Target, flagellar protein FlgN from Bacilli: MSIQPILASLDSLEKLHRSLLRLANDKTKLIKEGDMIGLDQMLKDEQAHLAAIVQMDKQRQLAVVQYLTDQGRTVTGEPTVADLLDAAPEAEKQQLAEARDRLLHAIHDLKWQNDLNQKLTYQSLQFVNLSLDMVRPRPESMNYSKTEIEGSQKSKDIPTFDTNA

Starting nanobody, numbered sequentially along the chain: QVQLQESGGGSVQAGGSLKLSCAASGRLSDDSLIGWFRQAPGQDREFVATIFYDGQALYADSVKGRFTISRDNAKNTGYLQMNSLKPEDTAVYYCAAIELRPSRGSSSLMYWGQGTQVTVSS

In silico complex, binder last:
Amino acid sequence: MSIQPILASLDSLEKLHRSLLRLANDKTKLIKEGDMIGLDQMLKDEQAHLAAIVQMDKQRQLAVVQYLTDQGRTVTGEPTVADLLDAAPEAEKQQLAEARDRLLHAIHDLKWQNDLNQKLTYQSLQFVNLSLDMVRPRPESMNYSKTEIEGSQKSKDIPTFDTNA
Amino acid sequence: QVQLQESGGGSVQAGGSLKLSCAASGRLSDDSLIGWFRQAPGQDREFVATIFYDGQALYADSVKGRFTISRDNAKNTGYLQMNSLKPEDTAVYYCAAIELRPSRGSSSLMYWGQGTQVTVSS
């Protein structure tokens, strides 16, 4: 039985992750500049890529199950790449291992970049909040009405960036 | 850059069929995919289906067996054939295109259409 459907799905997954990596690299600039409109658009693009990755991974799993079943193996649960490599002839093992390794490298690079972007986003948010605290009077020391003490100001109407677009 | 235009939306009774089209204003590379997403009121945008340049197709579980995605690469157009429509399929349907390896000079990896309304009555 052919491994070509499995190789095609692995190649497509690699391409999708590398496209996401390019978006993640562009996102770093948007985070540093505080470009919330650009970040919102990029979220939509990322959601489309993630949906494609999830569906392609399901297709890859089905292709692996079909291949192992055609080889006469009992498949219980979700087979691993190791199960596939154990079942495949030596020539096909090389192709599968190379495709797996390219995909794993893409996933690793993407994870690293996303971790960086998450840290940069958190640091930017903390700086804004600290700056706001430095300029605001403390509510408990002010001539506020009692209703403002409930912190409704702070929890009320966090501006949505879509509204400012 | 590339712009996407959806057409073919409308109203239909449950069990009916519609065919959506997504025409791209320029060439999509042979590493591109075309996809459909939908958004019902008060919900997040939801994946429906995608198709690669070589015809490899993926579907959300909720539409598998009822919807068929296809593309005509010579026309830079994608299609979504929707059969056995249910009221829960009611949504605005958005076409999207993803360039996996954009050509030199491209500033965008992702394009969206403006959406077309699909309404399925009981």

All structures and binding effects were computed rather than measured, and may be mistaken.

## Step 1: Leucines 58, 100 and 109

Swapping the binder's leucine 58 to lysine, leucine 100 to glycine and leucine 109 to asparagine lowered predicted affinity. In CDR2, Leu58 had rested against the target's Gln55, Met56 and Gln59. In CDR3, Leu100 had met target Lys15 and Leu16, and Leu109 target Arg22 and Leu23. The variant could not be placed reliably. Lost hydrophobic packing was a likely cause, though no single swap could be blamed.

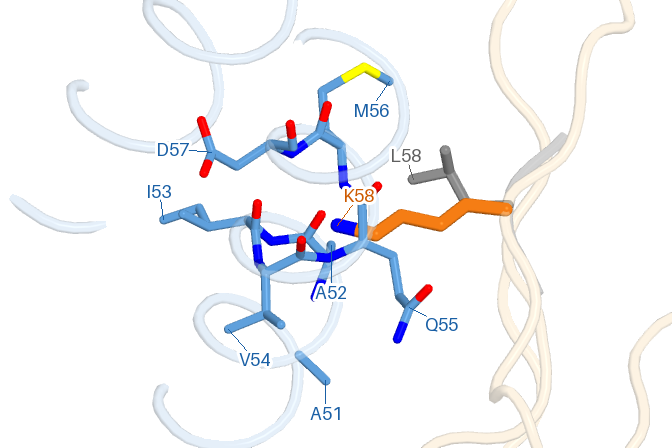
Leucine 58 to lysine, overlaid on the earlier pose near target Val54, Gln55 and Met56, with the old side chain gray, the new one orange and target residues blue. Here and below, any dashes link polar atoms that lie close in one sampled model; the text goes by what most predictions agree on, which may be fewer bonds.

## Step 2: Glutamate 99

Predicted affinity was also lower with glutamate 99 to glutamine in CDR3. Glu99 had only grazed the target's Ser19, and the variant's binding position was uncertain. The swap removed a charge while keeping nearly the same shape, so the charge may have mattered, but that faint contact did not explain the loss.

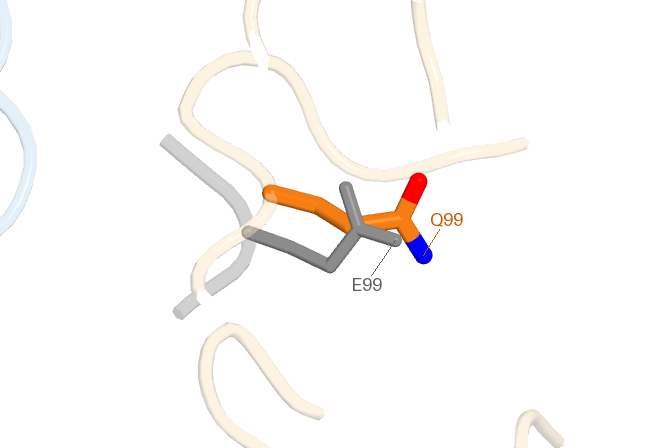
Glutamate 99 to glutamine, with no target residue near enough to draw.

## Step 3: Arginine 101

Arginine 101 to alanine in CDR3 left predicted affinity about the same, and the starting design remained the incumbent. The arginine had brushed the target's Lys15 and Arg22, while alanine made no lasting contact. Elsewhere, binder Arg45 came close to the similarly charged target Lys44. The long, positive side chain at 101 appeared dispensable.

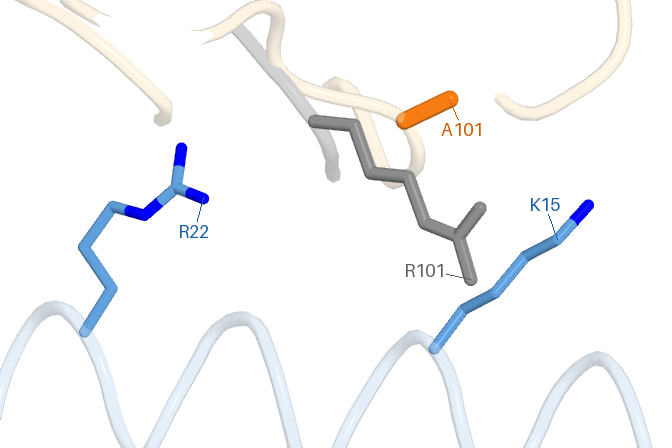
Arginine 101 to alanine beside target Lys15 and Arg22.

## Step 4: Alanine 57

With alanine 57 to lysine in CDR2, predicted affinity was higher, and the variant became the incumbent. Both side chains merely skimmed the target's Gln59, so the contacts did not account for the gain.

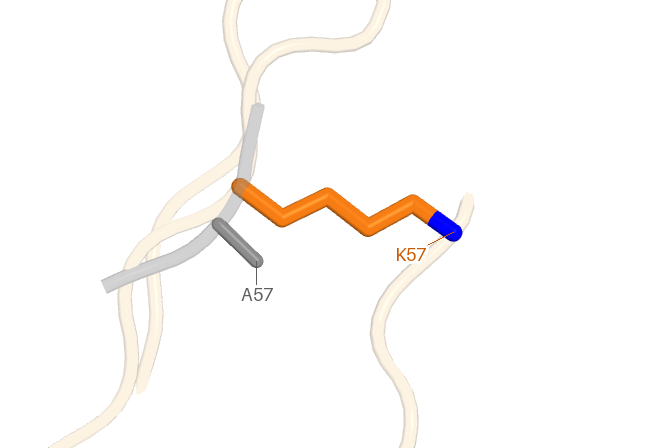
Alanine 57 to lysine, with no target residue within drawing range.

## Step 5: Leucine 109

Leucine 109 to proline in CDR3 raised predicted affinity and was kept. Although Leu109 had touched the target in the starting model, it held no consistent contact in the incumbent. Proline settled against the target's Leu23. Its ring offers a compact nonpolar surface and restricts the backbone, either of which may have helped the loop fit this helix.

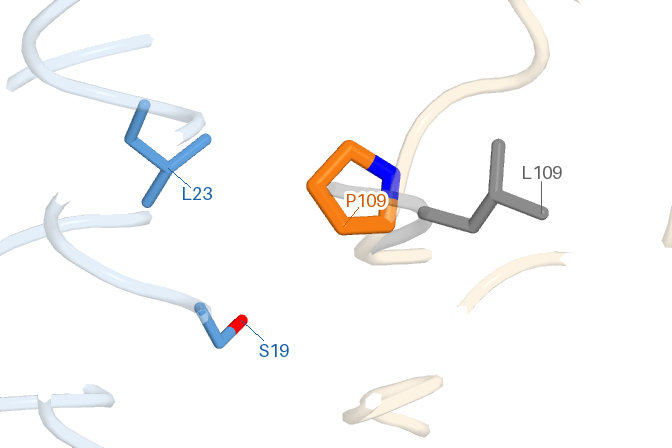
Leucine 109 to proline near target Ser19 and Leu23.

## Step 6: Proline 102

Swapping proline 102 to methionine, also in CDR3, gave far lower predicted affinity. Pro102 had lain against the target's Arg22, and no dependable pose emerged with methionine. The proline may have held a bend in the loop that a more flexible residue could not maintain.

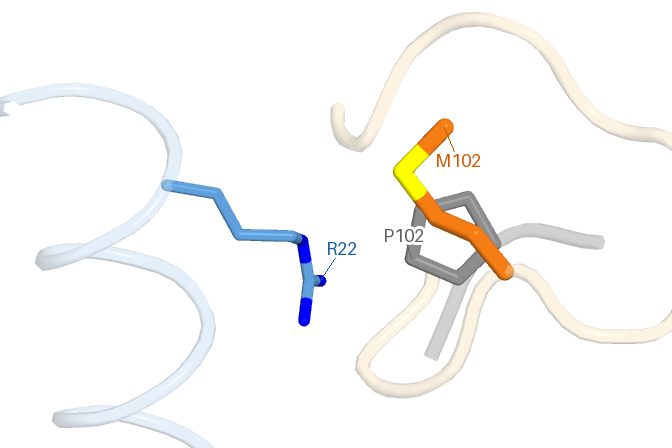
Proline 102 to methionine next to target Arg22.

## Step 7: Tyrosine 59

Predicted affinity fell sharply with tyrosine 59 to threonine in CDR2. Tyr59 had made only glancing contact with the target's Gln55, yet the variant could not be positioned with confidence. So little contact hardly explained the drop; perhaps the aromatic ring supported the binder's own structure beside Leu58.

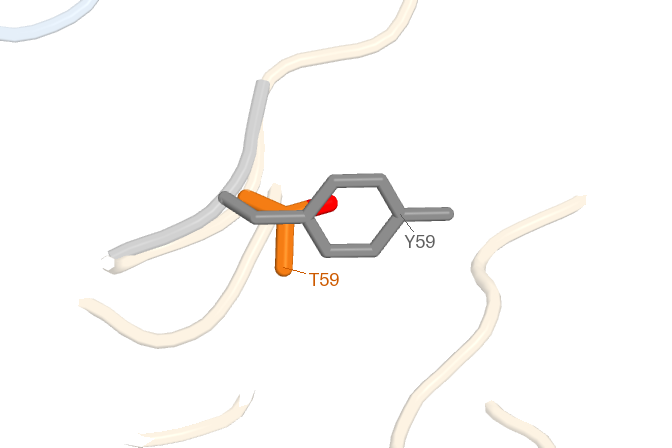
Tyrosine 59 to threonine, with no target residue close enough to appear.

## Step 8: Leucine 33

Leucine 33 to alanine in CDR1 produced higher predicted affinity and a new incumbent. Leucine had scarcely reached the target's Leu16, and alanine had no regular partner. However, binder Gln56 now leaned on target Ala8 and hydrogen-bonded to its backbone. Trimming a poorly engaged side chain may have let the neighboring loop approach more closely.

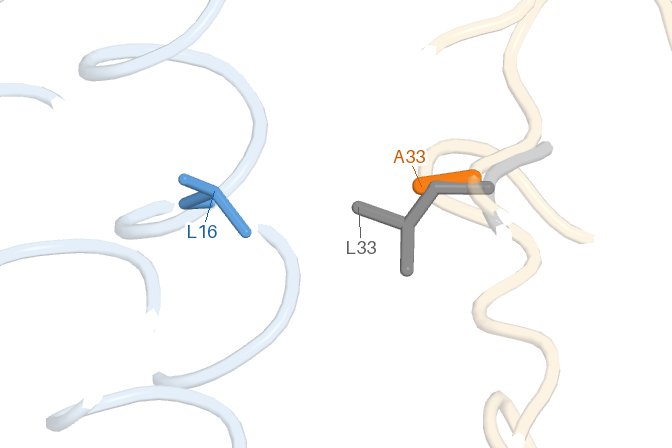
Leucine 33 to alanine near target Leu16.

## Step 9: Positions 33, 54 and 110

Together, alanine 33 to tyrosine, aspartate 54 to glycine and methionine 110 to valine raised predicted affinity, and all were carried forward. The binder's Tyr33 reached across to target Leu16 and Ala52, nonpolar side chains well suited to an aromatic ring. Position 54 in CDR2 made no stable contact before or after. In CDR3, Val110 kept methionine's packing against target Asp45 but not Ala48.

The pose shifted. Binder Phe37 gained contact with target Gln47, and binder Arg45 with target Lys44 despite their like charges. Binder Phe47 left target Gln55, and binder Gln56 released target Ala8. This step alone could not divide the credit among the swaps.

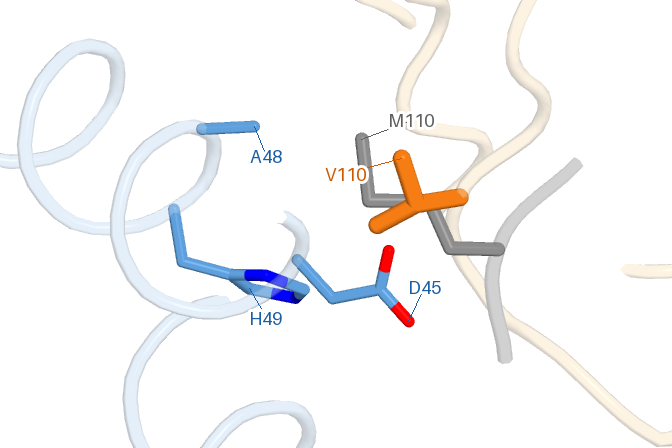
Methionine 110 to valine beside target Asp45, Ala48 and His49.

## Step 10: Tyrosine 33

Returning the binder's tyrosine 33 to leucine made predicted affinity far lower. Leucine only brushed the target's Leu16 and Ala52, where the ring had packed. The binder moved, and its Thr50, Leu58 and Pro109 lost target Ala51, Lys58 and Leu23, respectively. This isolated swap showed that the incumbent depended on Tyr33, probably because the long, flat side chain spanned a gap and steadied the wider interface.

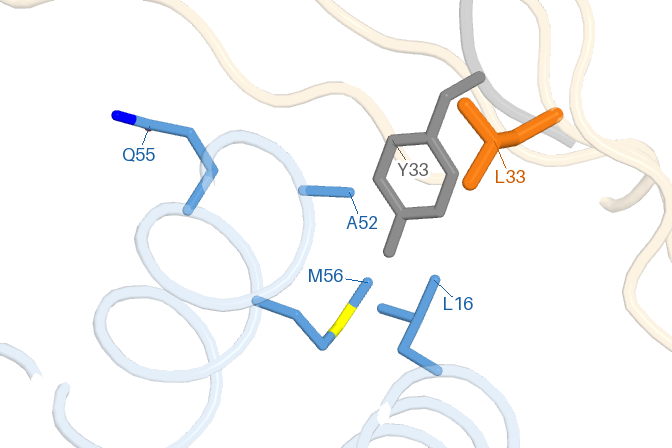
Tyrosine 33 to leucine among target Leu16, Ala52, Gln55 and Met56.

## Step 11: Phenylalanine 52

Predicted affinity was essentially unchanged by phenylalanine 52 to glutamine in CDR2, and the incumbent stayed. Phenylalanine had pressed against the target's Met56, whereas glutamine lightly touched target Gln55, Met56 and Gln59. Binder Tyr33 lost target Leu16, and binder Pro109 lost target Leu23 and His49. In exchange, binder Gln56 gained a backbone hydrogen bond with target Gln55, while binder Leu100 and Ser103 met target Ser12 and Arg18, respectively. The gains and losses seemed to cancel.

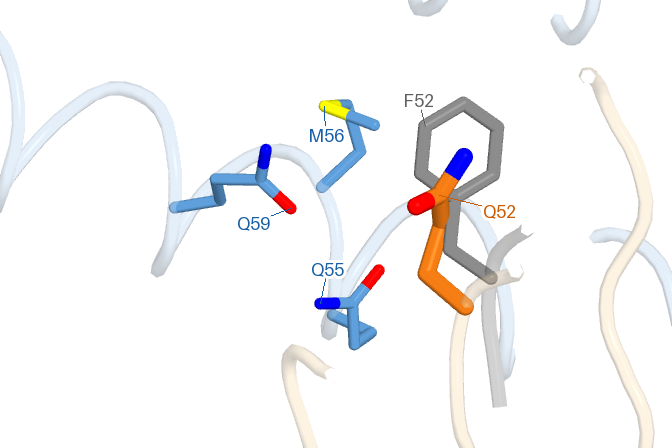
Phenylalanine 52 to glutamine near target Gln55, Met56 and Gln59.

## Step 12: Positions 33 and 101

Pairing tyrosine 33 to isoleucine with arginine 101 to tyrosine led to much lower predicted affinity. Isoleucine lay against the target's Ala52, Gln55 and Met56 but missed Leu16. Tyr101 grazed target Lys15, removing a like-charge encounter. As the pose moved, binder Trp112 gained target Ala48, but binder Thr50, Leu58 and Pro109 parted from target Ala51, Lys58 and His49. The resemblance to step 10 pointed to the loss of Tyr33, although Tyr101 was not tested alone.

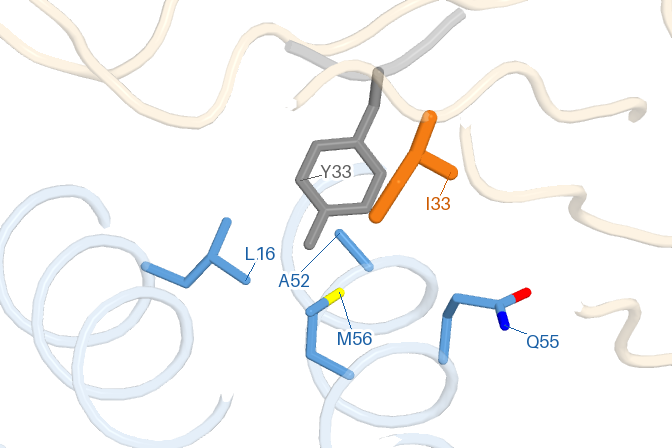
Tyrosine 33 to isoleucine with target Leu16, Ala52, Gln55 and Met56.

## Step 13: Valine 110

Valine 110 to glutamine in CDR3 lowered predicted affinity greatly. Valine had sat against the target's Asp45, and the variant had no trustworthy pose. Methionine had fitted here in earlier designs, so glutamine's polar amide was a likelier problem than length alone: burying it is costly without well-placed hydrogen-bond partners.

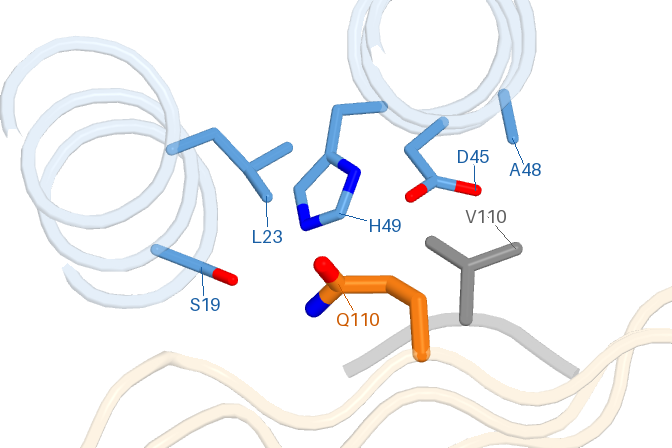
Valine 110 to glutamine near target residues including Asp45, Ala48 and His49.

## Step 14: Methionine at 33

With tyrosine 33 to methionine, predicted affinity was lower. Methionine retained the target's Ala52 but not Leu16, and the binder shifted. Its Phe37 gained target Ala51, while its Thr50 hydrogen-bonded to target Gln55 and its Phe52 packed there too. However, the salt bridge from binder Asp31 to target Lys15 broke, and binder Thr50 and Leu58 lost target Ala51 and Lys58. A long, flexible side chain apparently replaced the ring only in part.

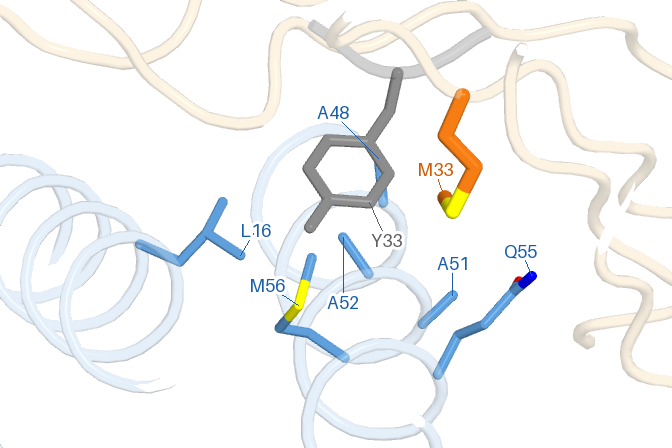
Tyrosine 33 to methionine among target residues including Leu16, Ala51, Ala52 and Gln55.

## Step 15: Positions 33, 99 and 110

Far lower predicted affinity followed tyrosine 33 to leucine, glutamate 99 to aspartate and valine 110 to alanine. The binder's Leu33 hardly reached target Leu16, neither acid at 99 held a contact, and its Ala110 still met target Asp45. Binder Thr50 and Leu58 again lost target Ala51 and Lys58. New packing of binder Phe37 and Trp112 against target Ala51 and Ala48 did not compensate, nor did a hydrogen bond from binder Ser108 to target Asp45. Leu33 alone had caused a large drop, leaving the other swaps' effects unresolved.

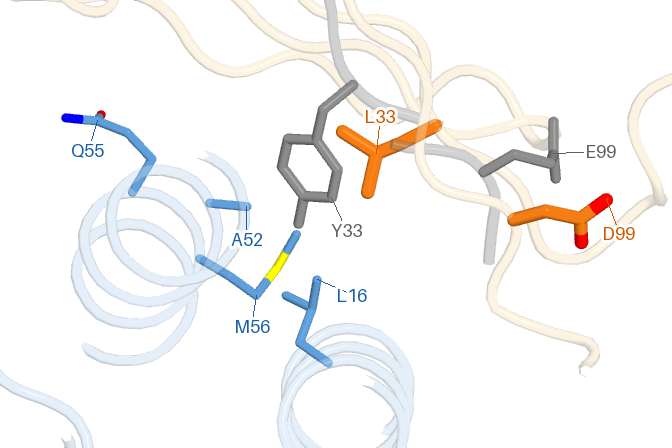
Tyrosine 33 to leucine and glutamate 99 to aspartate, with target Leu16, Ala52, Gln55 and Met56.

## Step 16: Positions 105 and 106

Glycine 105 to serine and serine 106 to glycine in CDR3 gave higher predicted affinity, and both were kept. Neither position had engaged the target consistently, and afterward only Gly106 brushed target Arg22. Farther away, binder Asp31 gained a hydrogen bond to target Ser12, and binder Tyr33 hydrogen-bonded to target Gln55 and the backbone of Ala52. Binder Tyr33, Ile98 and Pro109 gave up packing against target Leu16, Ala48 and Leu23, respectively. Moving the flexible glycine may have let the loop bend differently and reseated the binder.

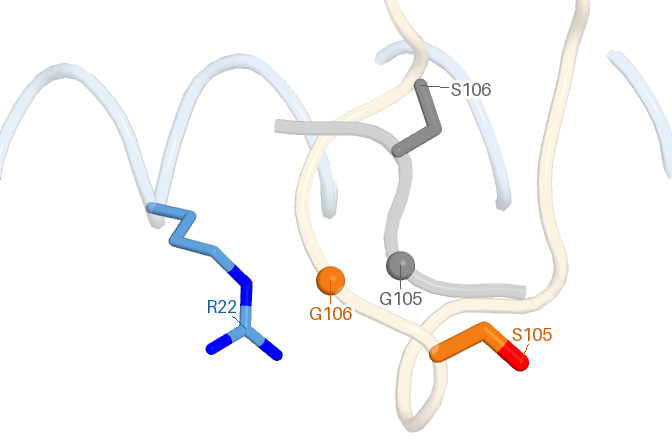
Glycine 105 to serine and serine 106 to glycine near target Arg22, with the old binder overlaid on the new pose.

## The resulting design

The best design came from step 16, with far higher predicted affinity than the start and a confidently modelled interface. It carried Tyr33, Gly54, Lys57, Ser105, Gly106, Pro109 and Val110.

Its sequence: QVQLQESGGGSVQAGGSLKLSCAASGRLSDDSYIGWFRQAPGQDREFVATIFYGGQKLYADSVKGRFTISRDNAKNTGYLQMNSLKPEDTAVYYCAAIELRPSRSGSSPVYWGQGTQVTVSS

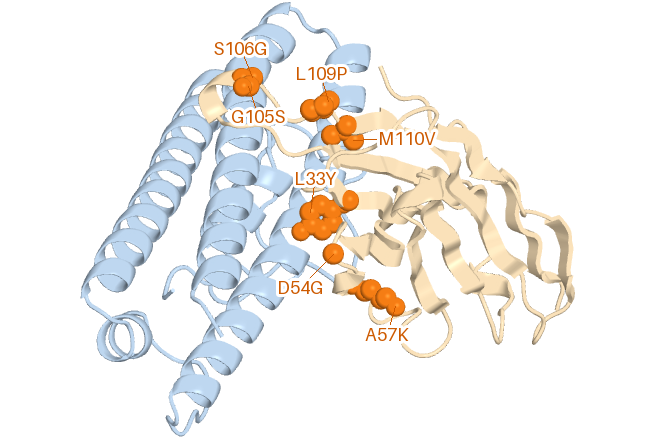
The whole final complex, with the target pale blue, the binder pale orange and side chains that differ from the start as orange spheres.

## What the predictions favored

The clearest preference was tyrosine at binder position 33, offering both a ring and hydrogen bonds to target Ala52 and Gln55. Nonpolar binder side chains covered the surrounding helices: Leu58 at target Val54, Gln55 and Lys58, Leu100 at target Ser12, Lys15 and Leu16, Ile98 at target His49, and Val110 at target Asp45 and Ala48. The framework's Phe37, Phe47 and Trp112 extended that surface, and the binder's acidic Asp31 paired with target Lys15.

Within the binder, the predictions also favored prolines at 102 and 109, Lys57, and Ser105 together with Gly106. Glutamine at 52 and alanine at 101 were tolerated. They disfavored replacing Tyr33 with an aliphatic residue, putting glutamine at 110, and trading the interface leucines together for small or polar residues. They also disfavored shrinking Tyr59 to threonine or neutralizing Glu99 to glutamine, even though those residues scarcely touched the target.